Side-Chain Replacements in a Minibinder Against an Smr Domain

A surface that mixes nonpolar and charged side chains poses a double problem: a binder must cover the nonpolar groups without stranding the charges beside them. The site considered here, on an Smr domain-containing protein from Oscillospiraceae, was such a surface, and the binder was a helical miniprotein of 71 residues. All structures and binding effects were computed, not measured.

Target sequence: MKAITRELNLELGRPTADEALRRLEAELEAARHMNTPLLKLIHGYGSSGKGGRIRTASRKYLLAQQEKGRIAAVVPGERFTIFDETTRRALQQYPHLRQDRDLERENMGVTFVFMRRF

Starting binder: RERLTPGEREREREREYERRLKELPRILKAYERKTKKKLREKGLKVDEKKIERQMEKWAKIYIFLFFPDLN

Modelled complex:
């Protein structure tokens, strides 16, 4: 099986930010154990509060995990462009991302998580 | 229903190729505008020829990433 993006909709079921974060924590633990190379998080960014809070909590948690060495890279959707060096490296390692609908769209409602160094 | 024949896959790749080529001028122009805006906000000179060469470089990188067989 070539590279597959694990897509995770953190807004599903209209959770609180804490509920979404607990789900993300569980999914990252699963990804580490299963050697899942790449996740795409759908968390929203809206002014509604819950969408923006899920993004904020998720990205804060992901950056902490990256600092601990548990995640290799985090690319916010707004930086998912060829002008970002991490994105360029990711597109070479995971060619299927070249067809991702959010590439070059600056979608603030998604975040890409790379579990392995490339 | 979800499976494409080899001929259908090739035509879909050609449509994606054309779409990526049509988007390239928009993507580069947006980045050029952001670059100039950042330079002006920092009080730095906007060197149009340097920016043009930079945009040509980005166009080649885009082609390399999305059309690797054109090397």
């Amino acid at each position: 099986m070539k590279a597959i993006t694990r897509e995770l909709n953190l807004e599903l079921g209209r959770p609180t930010a804490d509920e979404a974060l607990r789900r993300l924590e569980a999914e990252l633990e699963a990804a580490r154990h299963m050697n899942t190379p790449l996740l795409k998080l759908i968390h929203g960014y809206g002014s509604s509060g819950k969408g923006g809070r899920i993004r904020t909590a998720s990205r804060k948690y992901l950056l902490a995990q990256q600092e601990k060495g548990r995640i290799a890279a985090v690319v916010p959707g707004e930086r998912f462009t060829i002008f970002d060096e991490t994105t360029r490296r990711a597109l070479q390692q995971y060619p299927h991302l070249r067809q991702d609908r959010d590439l070059e769209r600056e979608n603030m409602g998604v975040t890409f998580v790379f579990m392995r160094r490339f | 229903r979800e499976r494409l024949t080899p001929g259908e896959r090739e035509r879909e790749r050609e449509r994606e190729y054309e779409r990526r080529l049509k988007e390239l001028p928009r993507i580069l122009k947006a980045y050029e505008r952001k670059t100039k805006k950042k330079l002006r906000e920092k009080g730095l000179k906007v060197d149009e020829k340097k920016i043009e060469r930079q945009m040509e470089k980005w166009a080649k990188i885009y082609i390399f990433l999305f059309f690797p067989d054109l090397n």

Target loops presented nonpolar Ile82, Phe83 and Leu103 alongside charged Glu104, Arg105 and Glu106, while its helices contributed Arg88, Leu91, Gln92, Arg98 and Gln99. Each variant made one replacement in the current lead, the best design up to that point, and was compared with it.

1. When introduced into the starting binder, Leu44Lys was predicted to improve binding. Neither side chain at this loop position made a steady contact with the target, so the contacts did not explain the gain. Lysine may simply have suited an exposed position better than leucine. The variant became the current lead.

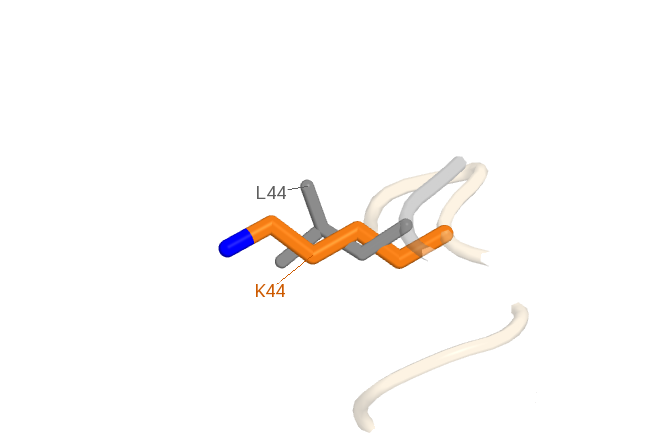
Leu44Lys, with the old side chain in gray and the new in orange; target residues, blue in other close-ups, are too distant to appear. In every panel, a dashed line is a polar contact in that particular model; the text follows the consensus of the predictions, so the two can differ.

2. In comparison to the current lead, the binder carrying Phe66Trp showed a large loss of predicted affinity. Phe66, in the second helix, had rested against target Arg98 and Leu103, whereas the variant could not be placed reliably. The larger indole ring was probably too bulky for this space.

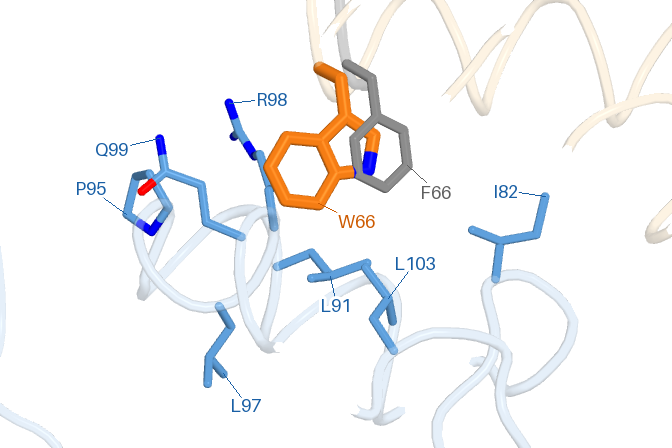
Phe66Trp, laid onto the earlier design's pose, with target residues including Ile82, Leu91, Arg98 and Leu103.

3. With Leu65Tyr, the modelled binding became much looser. Leu65, also in the second helix, had touched target Gln92, and its backbone had hydrogen-bonded to target Arg98. No dependable binding arrangement emerged with tyrosine, whose long, rigid ring may have prevented that close approach.

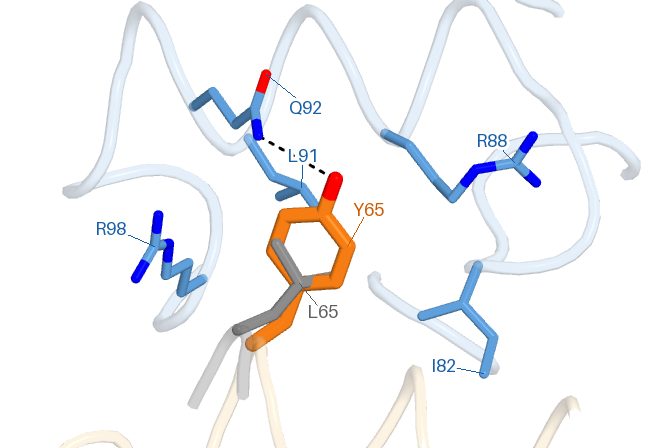
Leu65Tyr with target Ile82, Arg88, Leu91, Gln92 and Arg98.

4. Predicted affinity was compromised by Glu48Asp. Neither acid at this second-helix position contacted the target steadily, yet the interface shifted. Binder Tyr31 gained a hydrogen bond to target Glu104, and binder Lys34 and Lys38 met target Phe83. Meanwhile, binder Arg26 lost its hydrogen bond to the backbone of target Glu104, and binder Ile27 left target Phe83. Aspartate favors helices less than glutamate does, which might have disturbed the binder's shape.

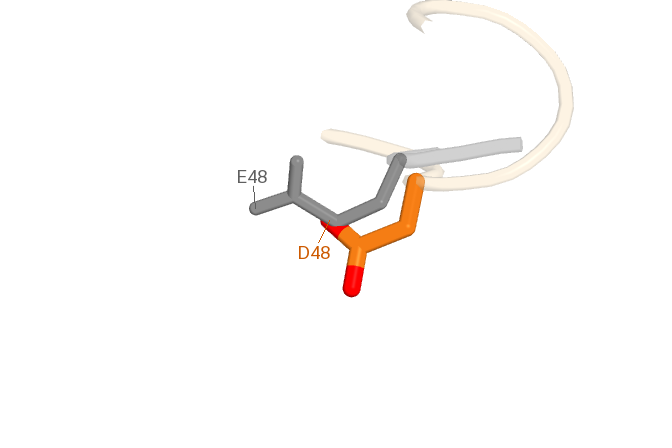
Glu48Asp, with the old binder laid onto the new pose and no target residue near enough to draw.

5. Swapped into the current lead, Glu23Trp impaired computed binding. Glu23, in the first helix, had formed a salt bridge with target Arg105. Tryptophan could not supply the complementary charge, a likely reason for the loss, and the variant's position on the target was uncertain.

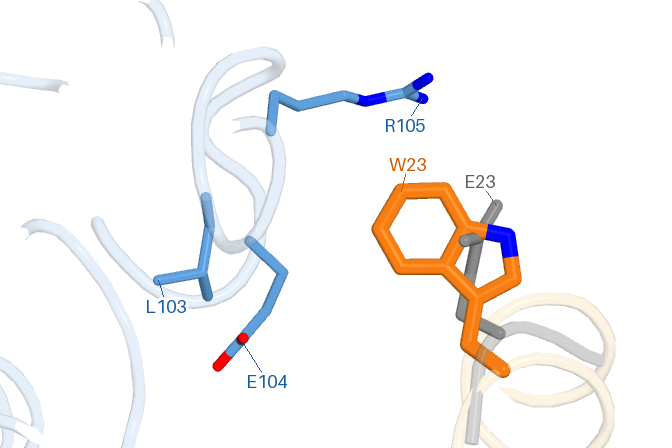
Glu23Trp with target Leu103, Glu104 and Arg105.

6. When introduced into the binder, Trp58Asp was predicted to impair binding severely. From the second helix, Trp58 had covered target Ile82, Phe83 and Arg88; with aspartate, no convincing complex formed. A small acid might in principle pair with the arginine, but it evidently could not replace a broad ring lying across nonpolar groups.

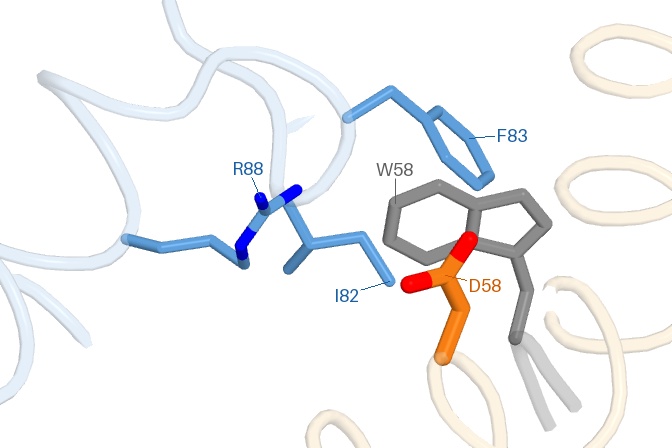
Trp58Asp with target Ile82, Phe83 and Arg88.

7. Relative to the current lead, the Tyr62Asn variant lost much of its predicted affinity. Tyr62, one helical turn beyond binder Trp58, had lain against target Ile82. The variant found no reliable placement, presumably because a short polar amide offered the isoleucine little nonpolar surface.

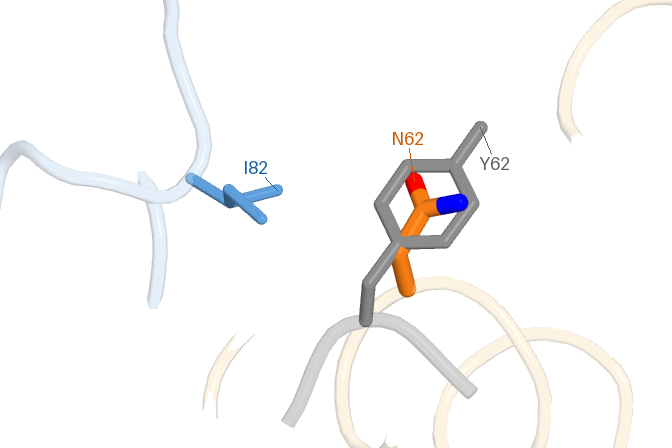
Tyr62Asn with target Ile82.

8. Introducing Ile27Trp gave far looser binding in the model. Ile27, in the first helix, had fitted against target Phe83 and Glu104, and the tryptophan variant could not be positioned with confidence. Since both residues are hydrophobic, size or shape was the likelier obstacle.

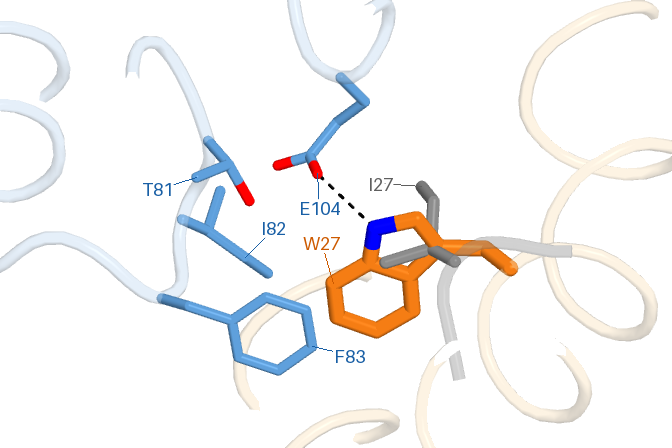
Ile27Trp with target Thr81, Ile82, Phe83 and Glu104.

9. Predicted affinity was essentially unaltered by Arg19Ala. This first-helix arginine had only grazed target Gln99, and alanine made no lasting contact, so there was apparently little to lose. The current lead kept Arg19.

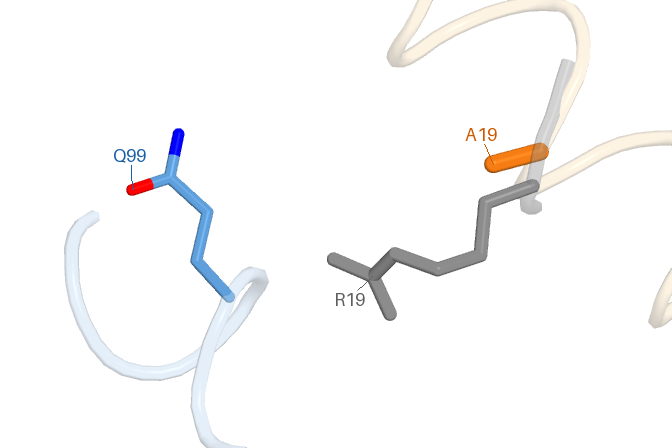
Arg19Ala with target Gln99.

10. Swapped into the current lead, Arg20Asn greatly boosted computed binding. Arg20, in the first helix, had hydrogen-bonded to the backbone of target Arg98. Asparagine made no steady contact, but binder Phe66 now reached target Ile82. Removing a long, positive side chain near a target arginine may have eased repulsion or crowding, outweighing the lost bond. This variant, which retained Lys44, became the current lead.

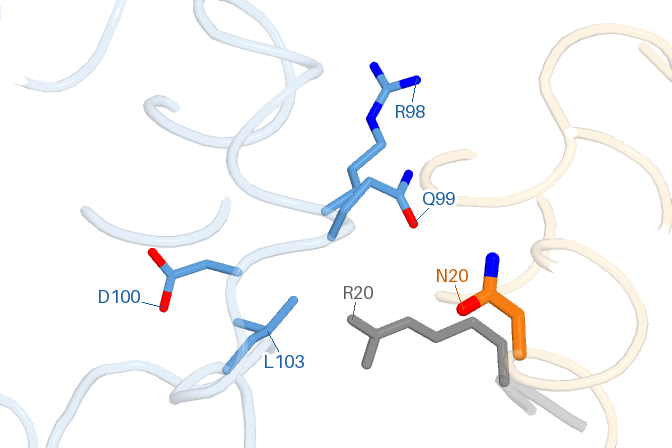
Arg20Asn with target Arg98, Gln99, Asp100 and Leu103.

11. When introduced into this binder, Arg26Glu was predicted to weaken binding sharply. Arg26, in the first helix, sat near the like charge of target Arg105 but also hydrogen-bonded to the backbone of target Glu104. The variant had no trustworthy bound structure. Glutamate cannot donate that bond and may have been repelled by target Glu104, costs that apparently exceeded any attraction to the arginine.

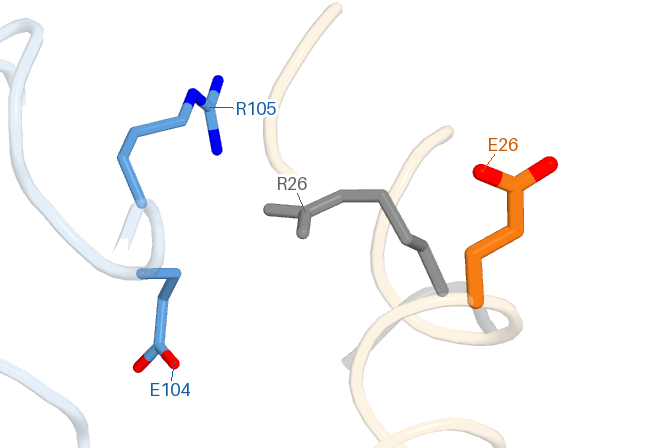
Arg26Glu with target Glu104 and Arg105.

12. In comparison to the current lead, the binder carrying Phe66Met showed a gain in predicted affinity. Phe66 had been touching target Ile82, Leu91, Arg98 and Leu103, and methionine kept all but Ile82. That target residue also lost contact with binder Ile27 and gained it with binder Leu65. A flexible nonpolar chain probably fitted this space better than a rigid ring. The replacement joined Lys44 and Asn20 in the current lead.

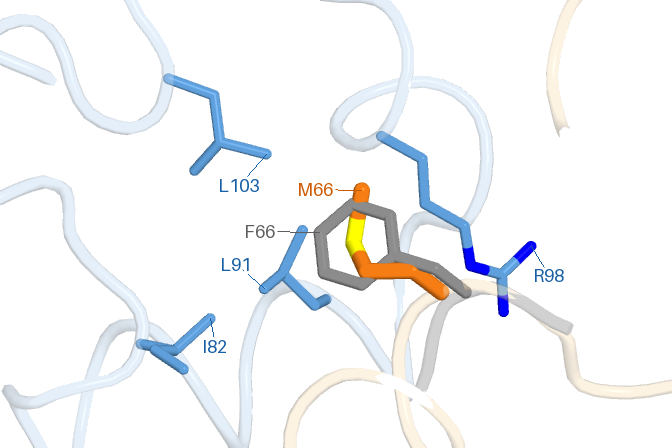
Phe66Met with target Ile82, Leu91, Arg98 and Leu103.

13. With Met66Asn, the modelled binding was much weaker. Methionine had nestled among target Leu91, Arg98 and Leu103, whereas the asparagine variant lacked a credible placement. Taken with the tryptophan result, this suggested that the position needed a nonpolar side chain of moderate size.

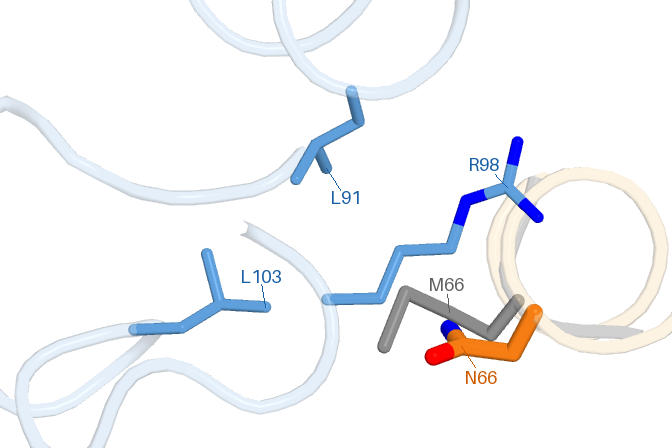
Met66Asn with target Leu91, Arg98 and Leu103.

14. Predicted affinity was badly compromised by Ile27Tyr. The isoleucine had still been resting on target Phe83 and Glu104, and the variant's binding arrangement was left in doubt. As with tryptophan, an aromatic ring seemed too large here, even with a target phenylalanine available for stacking.

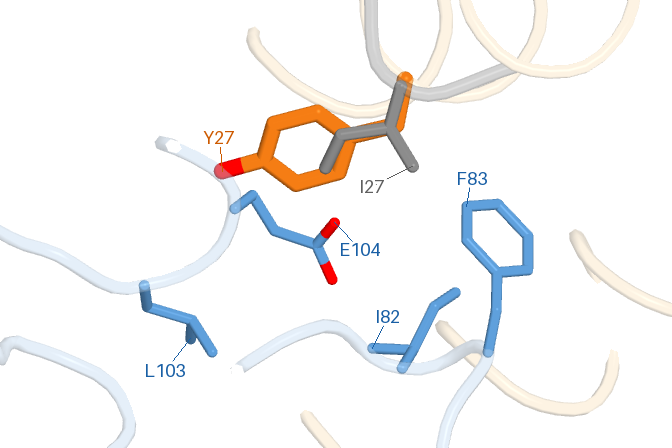
Ile27Tyr with target Ile82, Phe83, Leu103 and Glu104.

15. Swapped into the current lead, Tyr62Gln strongly impaired computed binding. Tyrosine had covered target Ile82, and with glutamine the complex was poorly defined. An amide longer than asparagine thus offered no rescue, which implied that the ring's broad surface mattered more than reach.

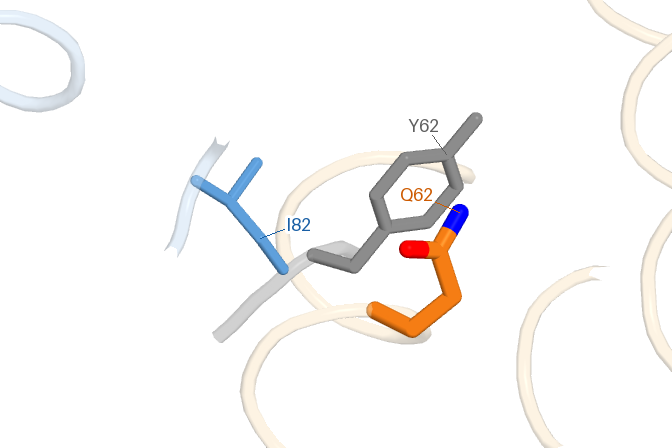
Tyr62Gln, laid onto the earlier design's pose, with target Ile82.

16. When introduced into the binder, Trp58Tyr was predicted to impair binding. Tyrosine held on to target Phe83 but lost tryptophan's contacts with target Ile82 and Arg88. Binder Leu65 also lost its contact with target Ile82 and its backbone hydrogen bond to target Arg98, and a new salt bridge from binder Glu16 to that arginine did not compensate. The smaller ring appeared to do part of the indole's work, consistent with a milder loss than aspartate had caused.

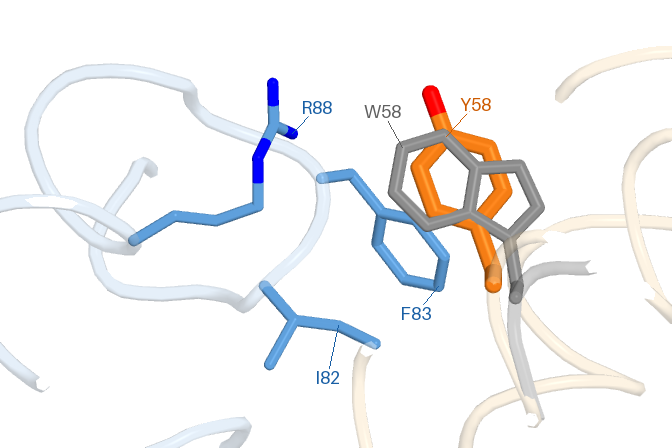
Trp58Tyr with target Ile82, Phe83 and Arg88.

17. Compared with the current lead, the Ile27Asn variant suffered a large loss of predicted affinity. Where isoleucine had met target Phe83 and Glu104, asparagine yielded no reliable complex. Avoiding bulk was evidently insufficient; the side chain probably had to be nonpolar as well.

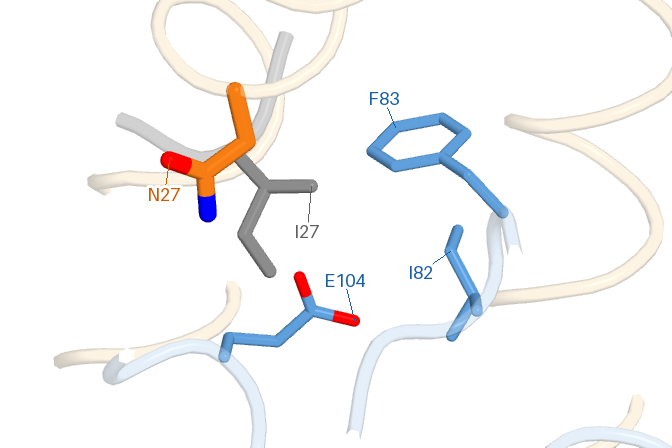
Ile27Asn with target Ile82, Phe83 and Glu104.

18. Introducing Ile27Val left the modelled binding about the same. Valine preserved the contacts with target Phe83 and Glu104 and added target Ile82, while binder Arg26 settled against target Arg105. A compact, branched hydrocarbon seemed to meet the position's needs, but the extra contacts brought no clear advantage, and Ile27 was retained.

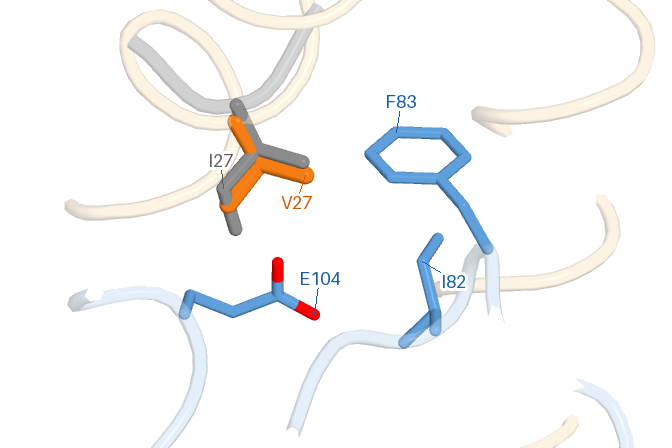
Ile27Val with target Ile82, Phe83 and Glu104.

The best design overall was variant 12, which combined Leu44Lys, Arg20Asn and Phe66Met. It was predicted to bind far better than the starting binder, and its interface was modelled with confidence.

Final binder: RERLTPGEREREREREYERNLKELPRILKAYERKTKKKLREKGKKVDEKKIERQMEKWAKIYIFLMFPDLN

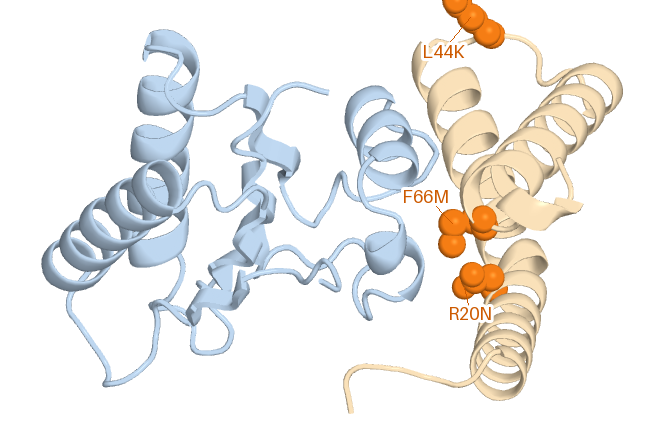
The final complex, with the target in pale blue, the binder in pale orange and the side chains that differ from the start as orange spheres.

The predictions favored a closely fitted nonpolar center over target Ile82, Phe83, Leu91 and Leu103. On the binder, this meant a compact branched side chain, isoleucine or valine, at position 27, the broad ring of tryptophan at 58, tyrosine at 62, leucine at 65 and a medium-sized nonpolar residue, preferably methionine, at 66. Around this center, they favored an acid at 23 to pair with target Arg105, arginine at 26 to bond with the backbone of target Glu104, and asparagine over arginine at 20. Binder Glu16, Tyr31, Lys34 and Pro68 also met the target, at Gln99, Phe83, Glu106 and Arg98 respectively, but were never varied.

Away from the interface, the predictions preferred lysine at binder position 44 and glutamate at 48. They argued against aromatic rings at 27, tyrosine at 65, tryptophan at 23 or 66, charge reversal at 26, a smaller side chain at 58, and small polar residues anywhere they were tried in the nonpolar center.